Student: One arginine on a target helix has a binder loop, a tyrosine and a glutamate gathered around it. It belongs to a MerR family DNA-binding transcriptional regulator from Actinomycetes.

The target sequence is: MQMLIGELAEYVGTSPRSLRHYEQQGLLSPERGANGYRVYDETDVIRAVNVKELFDAGLTSADVRQYLVAGCLDQPLMAAPRCSAELETVRQRLASVDELIGRLERTRERLVERSRGLEDELDVG

The starting minibinder, 67 residues long, is: NEEDEGEYSDEELEIAGNLFKGAMSSMSKDELRSMRQLMLAVLARAPEGESKAYLQDVIDEAQERLQ

In silico complex, binder last:
């Protein structure tokens, strides 16, 4: 019924490093076994799956904590009724993601322009 | 633009790391190389802290997949 960190990482499709990050961010609170190792119960497994899905969608730890407080992480997200906190969080995050994408695209364009400038100077044709 | 040349916030670093990590398994090797290079440019403007360390860990994971 209980998993160790390596078993949970395999089950979730992530790494022990990521699971320690979830704990550091207050999103998981596994108990410690007799030998001090982290032990994850069924609730922890469901939460870890949900946390990974939300992070993959670009949400931050603060966003995911709102789902936790709302009781939205104890069941599969795709099968759950909509939680009221979920809608507000998605709207805020979409704006932040759009802004970041804009910054990243401009950075990529400057890198491309620099490459073209170097090619012209080197007469690579 | 001066705003584009400032440091990335902790929030931006966390979002970037999460999106890159989530998309990594579906990227071609060429896409993975390109995104890794872009994230290194982001990392160069990252304030010290947990968010920078997290993005560094994601970048390292990408490098392992390219090997």
């Amino acid at each position: 019924m209980q998993m160790l960190i390596g078993e949970l990482a395999e089950y979730v499709g992530t790494s022990p490093r990521s699971l320690r990050h979830y704990e550091q961010q207050g999103l998981l609170s596994p108990e410690r076994g007799a030998n001090g190792y982290r032990v994850y119960d069924e609730t922890d497994v469901i939460r870890a799956v949900n946390v990974k899905e939300l992070f993959d969608a670009g949400l931050t730890s603060a966003d995911v904590r709102q789902y936790l407080v709302a009781g939205c992480l104890d069941q599969p997200l795709m099968a759950a009724p909509r939680c009221s906190a979920e809608l507000e969080t998605v709207r805020q995050r979409l704006a932040s993601v759009d802004e970041l994408i804009g910054r990243l695209e401009r950075t990529r364009e400057r890198l491309v322009e620099r490459s073209r400038g170097l090619e012209d100077e080197l007469d690579v044709g | 633009n001066e705003e584009d040349e400032g440091e990335y916030s902790d929030e931006e670093l966390e979002i970037a790391g999460n999106l890159f990590k989530g998309a990594m398994s579906s990227m071609s090797k060429d896409e993975l190389r390109s995104m890794r290079q872009l994230m290194l440019a982001v990392l160069a403007r990252a304030p010290e802290g947990e968010s920078k360390a997290y993005l560094q860990d994601v970048i390292d994971e990408a490098q392992e997949r390219l090997q």

Which arginine is it?

Tutor: Target R103, near the hydrophobic L100 and L104. All structures and binding outcomes here are computed, not measured.

Student: Take the starting design as the reference. What does the edit N18F do in binder helix 1?

Tutor: Computed binding hardly moves, so the reference stays. Asparagine rests against target F55 and hydrogen-bonds to the L59 backbone. Phenylalanine gives up that bond but touches target H21 as well as F55, perhaps an even trade.

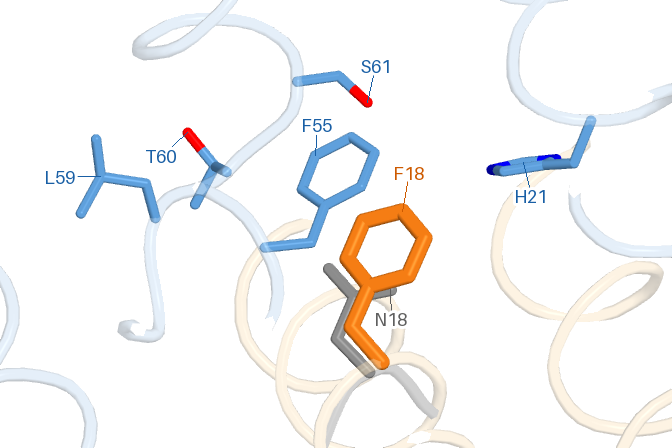
N18F is shown near target H21, F55 and L59, with the old side chain gray, the new one orange and target residues blue. Here and below, any dashes link polar atoms that lie close in one sampled model; the text counts only contacts that most of the models share.

Student: What about Y8E/E50Q, in the opening loop and helix 3?

Tutor: The calculation disfavors this variant. Binder Y8 lies against target L100 and R103, while binder E50 only grazes the target. Losing the ring may be the cause, but the variant cannot be placed reliably, and neither edit is tested alone.

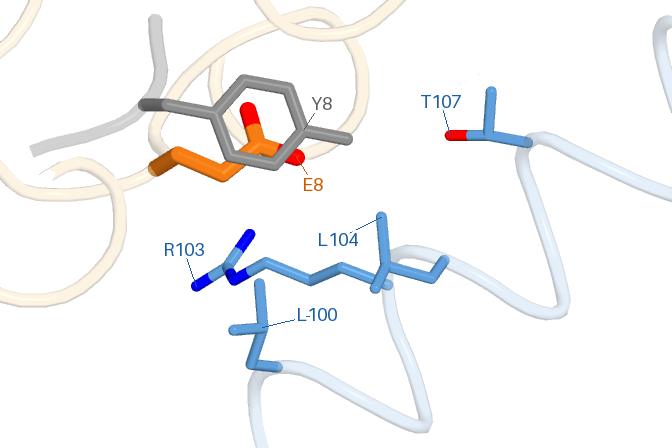
Y8E is shown with target L100, R103, L104 and T107.

Student: And M35D, in helix 2?

Tutor: It is a better predicted binder and becomes the reference. Methionine has no consistent partner, whereas aspartate forms a salt bridge with target R108. That charge pairing probably explains the gain, though binder E11 also picks up a hydrogen bond to target S96.

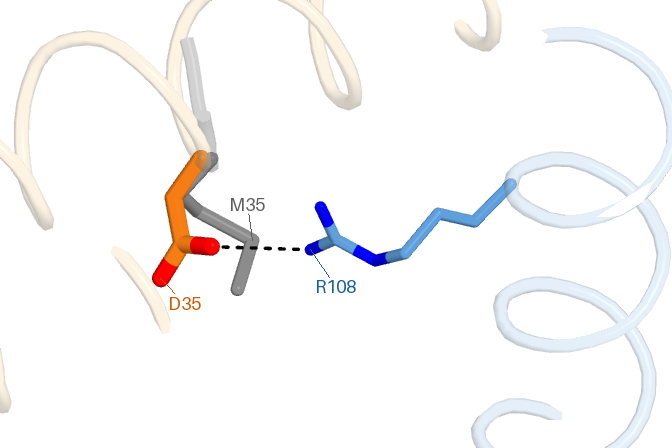
M35D is shown with target R108.

Student: How does L19Y fare in helix 1?

Tutor: Computed binding goes down sharply. Leucine sits against target G58, and with tyrosine no dependable arrangement emerges. Glycine lets a neighbor come very close to the backbone, so the larger ring may simply lack room.

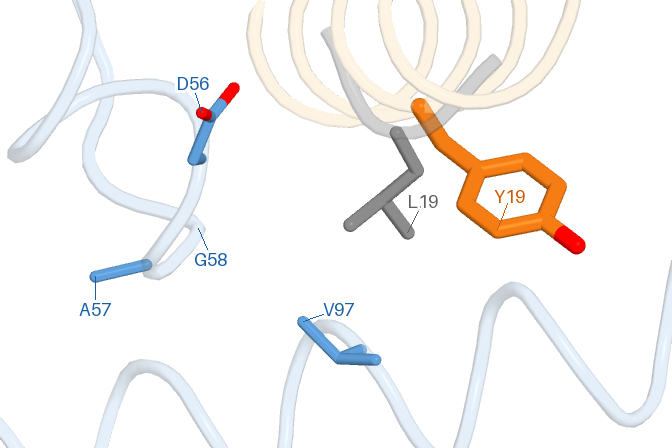
L19Y is shown with target D56, A57, G58 and V97.

Student: E14D, also in helix 1, keeps the charge. What happens?

Tutor: It is predicted to bind worse. Glutamate touches target T60 and hydrogen-bonds to both the backbone and side chain of S61. Aspartate keeps only the T60 contact, presumably because it is one carbon shorter.

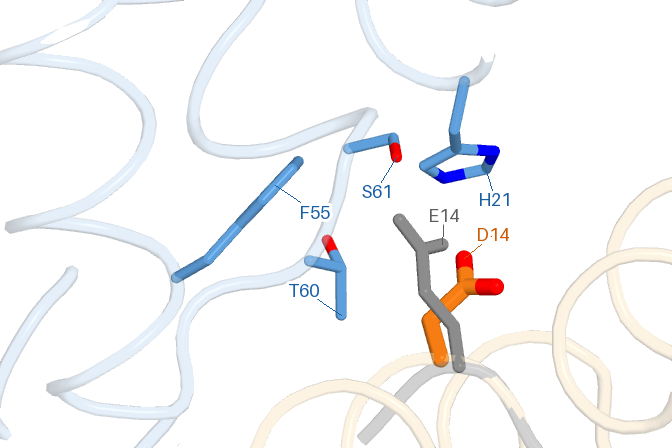
E14D is shown with target H21, F55, T60 and S61.

Student: And reversing a charge on that helix, with K21D?

Tutor: The calculation favors it, so it joins M35D in the reference. Lysine hydrogen-bonds to target S15, aspartate to S18. Elsewhere, binder E61 gains contact with target S15, and binder D4 shifts a salt bridge from target R103 to R110. An acid may suit this patch because target R17 is nearby.

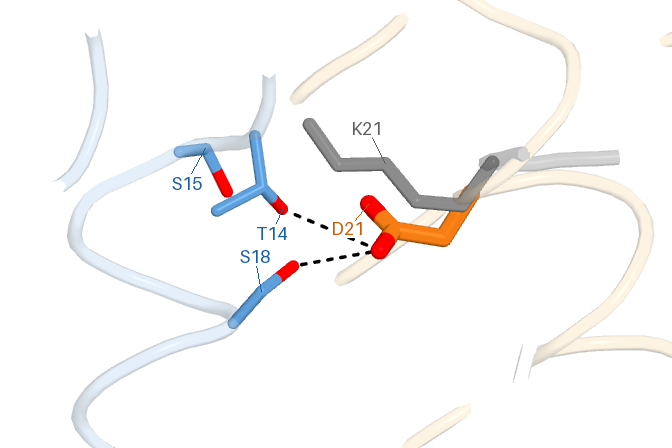
K21D is shown with target T14, S15 and S18.

Student: What comes of D21L/E64R, spanning helices 1 and 3?

Tutor: That variant is a poorer predicted binder. Leucine cannot make the hydrogen bond to target S18, and arginine replaces a salt bridge to target R17 with a like charge beside it. Binder E61 loses its R17 bridge too. Either edit could be responsible.

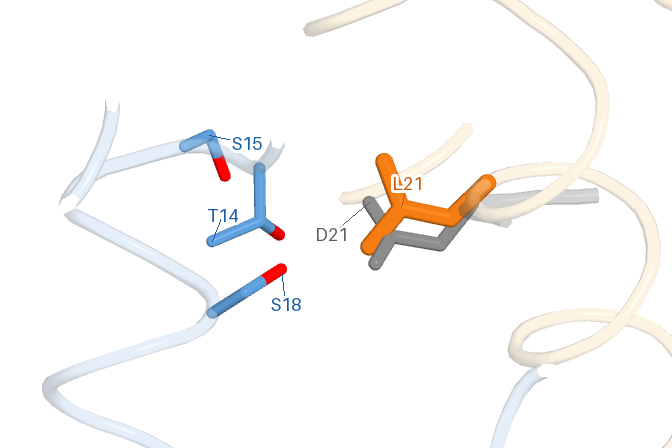
D21L is shown with target T14, S15 and S18.

Student: What does R45K do in helix 2?

Tutor: It is predicted to be harmless but no help, so R45 stays. The binder's arginine lies near target R103, and lysine lies near both R103 and R110. Any repulsion presumably persists, since the charge is still positive.

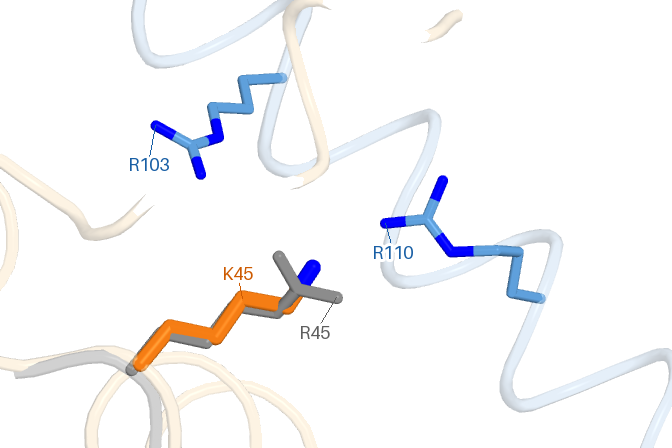
R45K is shown with target R103 and R110.

Student: Back on helix 1, how about D21H?

Tutor: It is strongly disfavored by the calculation. Histidine still hydrogen-bonds to target S18, but binder E61 loses its contacts with target S15 and R17. This suggests that aspartate supplies more than a hydrogen bond, plausibly through its charge.

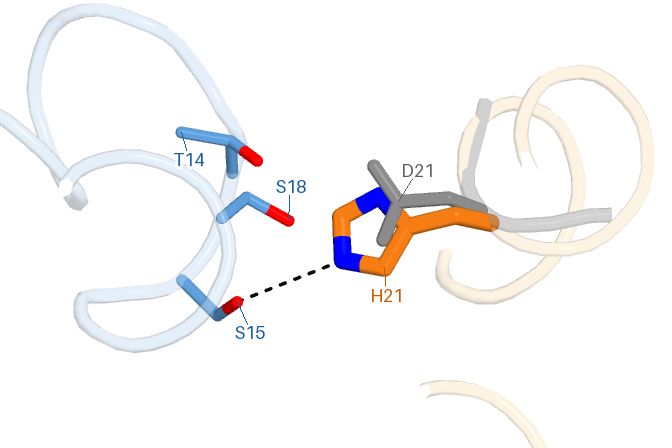
D21H is shown with target T14, S15 and S18.

Student: And E11R, earlier in that helix?

Tutor: Computed binding goes down. Glutamate forms a salt bridge with target R93. Arginine finds target D63 instead and touches T60, but it also puts a positive charge against R93. The new bridge apparently fails to compensate.

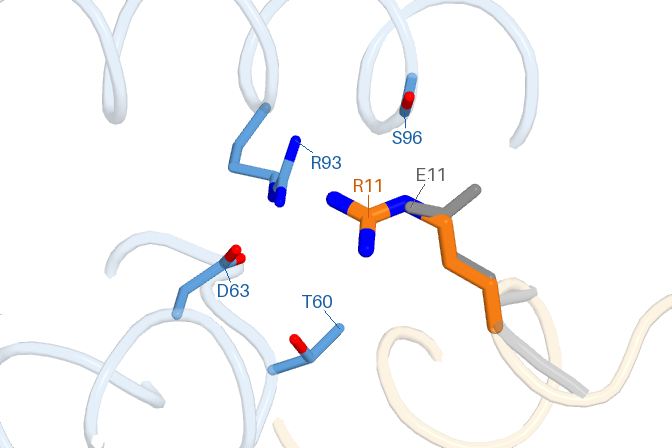
E11R is shown with target T60, D63, R93 and S96.

Student: What does E14D do now that the reference carries K21D?

Tutor: Here it is predicted to bind much worse. Aspartate keeps the contact with target T60 and the bond to the S61 backbone, but no longer nestles against S61 or bonds to its side chain. In both backgrounds, reach seems to matter.

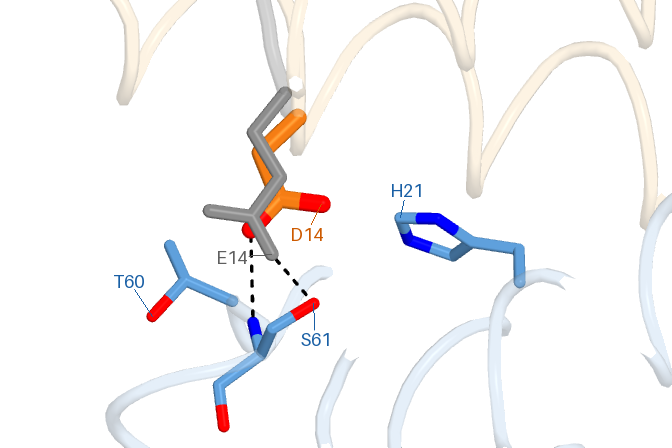
E14D is shown with target H21, T60 and S61.

Student: What about S9T/R36Y, in the opening loop and helix 2?

Tutor: Computed binding goes up, and both edits enter the reference. Neither position touches the target consistently, before or after. Binder D4 settles against target R103 and binder I15 against target G58, while other contacts lapse, including binder E12's bridge to R103. The contacts offer no clear explanation, and neither edit can be credited alone.

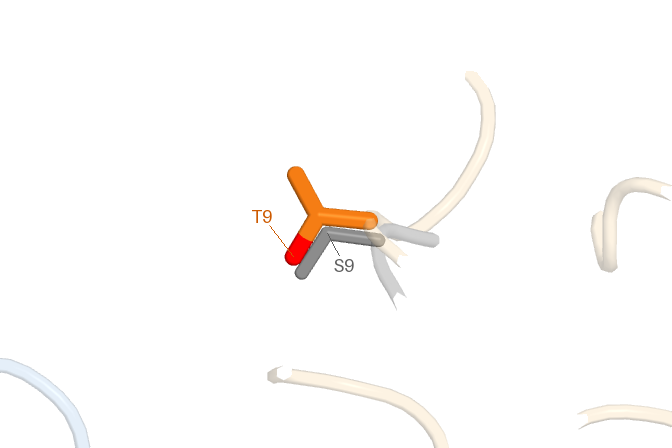
S9T is shown, with no target residue close enough to draw.

Student: How does E61P fare in helix 3?

Tutor: It is predicted to be very harmful. Glutamate touches target S15 and bridges to R17, whereas proline only brushes R17. Binder E64 loses its R17 bridge as well. Proline lacks both the charge and a backbone hydrogen-bond donor, so it may also distort the helix.

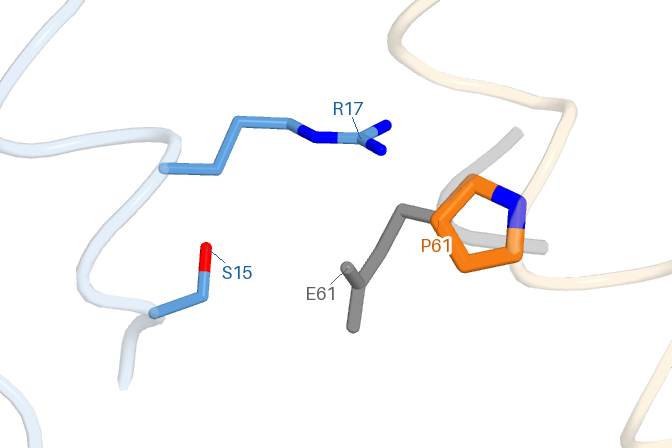
E61P is shown with target S15 and R17.

Student: And E2D, near the binder's N-terminus?

Tutor: Computed binding is essentially unchanged, and the reference keeps E2. Neither acid has a lasting partner on the target, so side-chain length probably counts for little here.

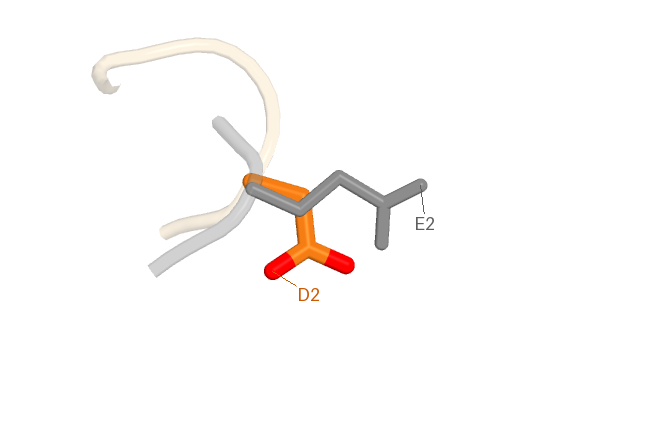
E2D is shown, with no target residue close enough to draw.

Student: What happens with E12A in helix 1?

Tutor: It is a much poorer predicted binder. Glutamate lies against target L100, which alanine scarcely reaches. Binder D4 also stops resting against target R103, and new hydrogen bonds elsewhere do not rescue the variant. Glutamate's carbon chain may be serving as a packing surface.

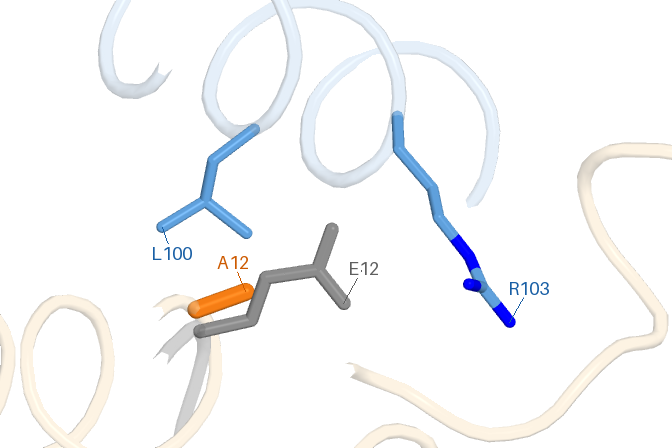
E12A is shown with target L100 and R103.

Student: D21N swaps that helix's aspartate for an amide. What is the result?

Tutor: Computed binding falls steeply. The hydrogen bond to target S18 survives, though binder E61 loses contact with target S15. Asparagine is about the size of aspartate but neutral, so together with the lysine, leucine and histidine variants, it points to a preference for negative charge.

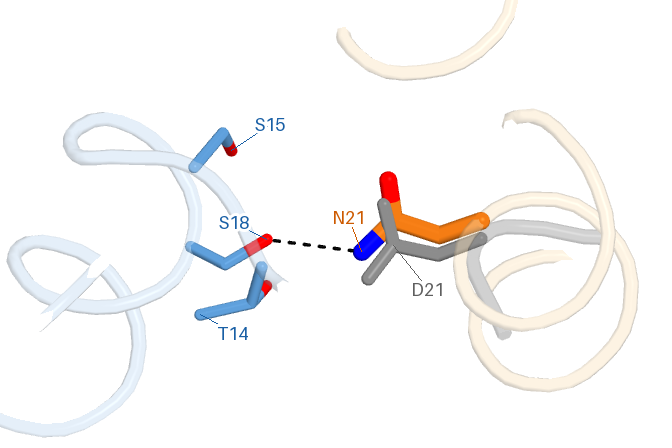
D21N is shown with target T14, S15 and S18.

Student: And G6P/R65Y, in the opening loop and helix 3?

Tutor: The pair is predicted to bind worse. Proline keeps glycine's backbone hydrogen bond to target R103, and binder position 65 only skims the target either way. Binder D4, however, loses its backbone bond to R103 and its bridge to target R106, while other bridges form elsewhere. Proline may reshape the loop, but its effect cannot be separated from that of R65Y.

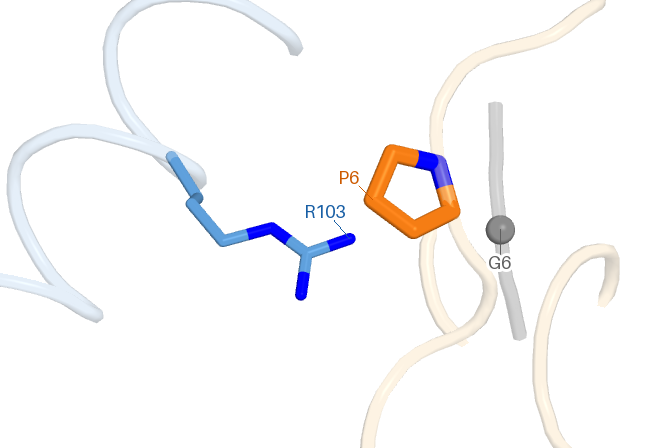
G6P is shown with target R103.

Student: Which design comes out best overall?

Tutor: The one carrying S9T/K21D/M35D/R36Y. It is predicted to bind far better than the start, and its interface is modelled with confidence.

Its sequence is: NEEDEGEYTDEELEIAGNLFDGAMSSMSKDELRSDYQLMLAVLARAPEGESKAYLQDVIDEAQERLQ

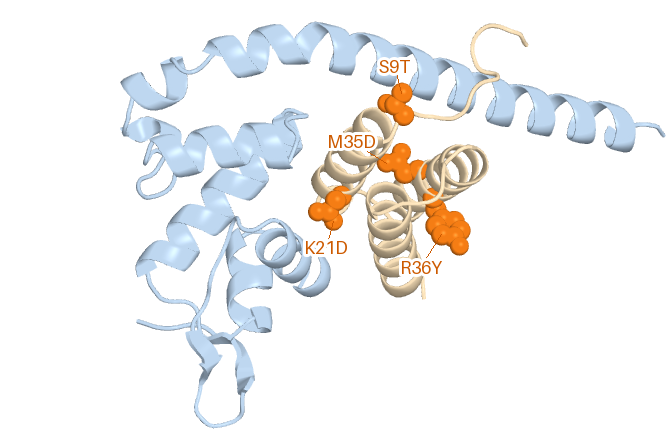
The final complex is shown with the target pale blue, the binder pale orange and the side chains of S9T/K21D/M35D/R36Y as orange spheres.

Student: So what does this target want from a binder?

Tutor: The predictions favor acids facing its arginines: binder D35 at target R108, E11 at R93, and E61 and E64 at R17. Binder D4 engages target R103, R106 and R110, though no variant tests it directly. At binder position 21, by target S18, aspartate is preferred to every alternative tried.

Shape appears to matter too. The calculation favors glutamate's length at binder position 14, reaching target S61, and glutamate over alanine at 12, against target L100. Binder Y8, I15 and L38 cover the hydrophobic patch around target L100 and L104, while binder position 18 accepts asparagine or phenylalanine.

The predictions argue against positive charge in place of those acids, neutral substitutes for binder D21, shorter side chains at 12 and 14, tyrosine at 19 and proline at 61.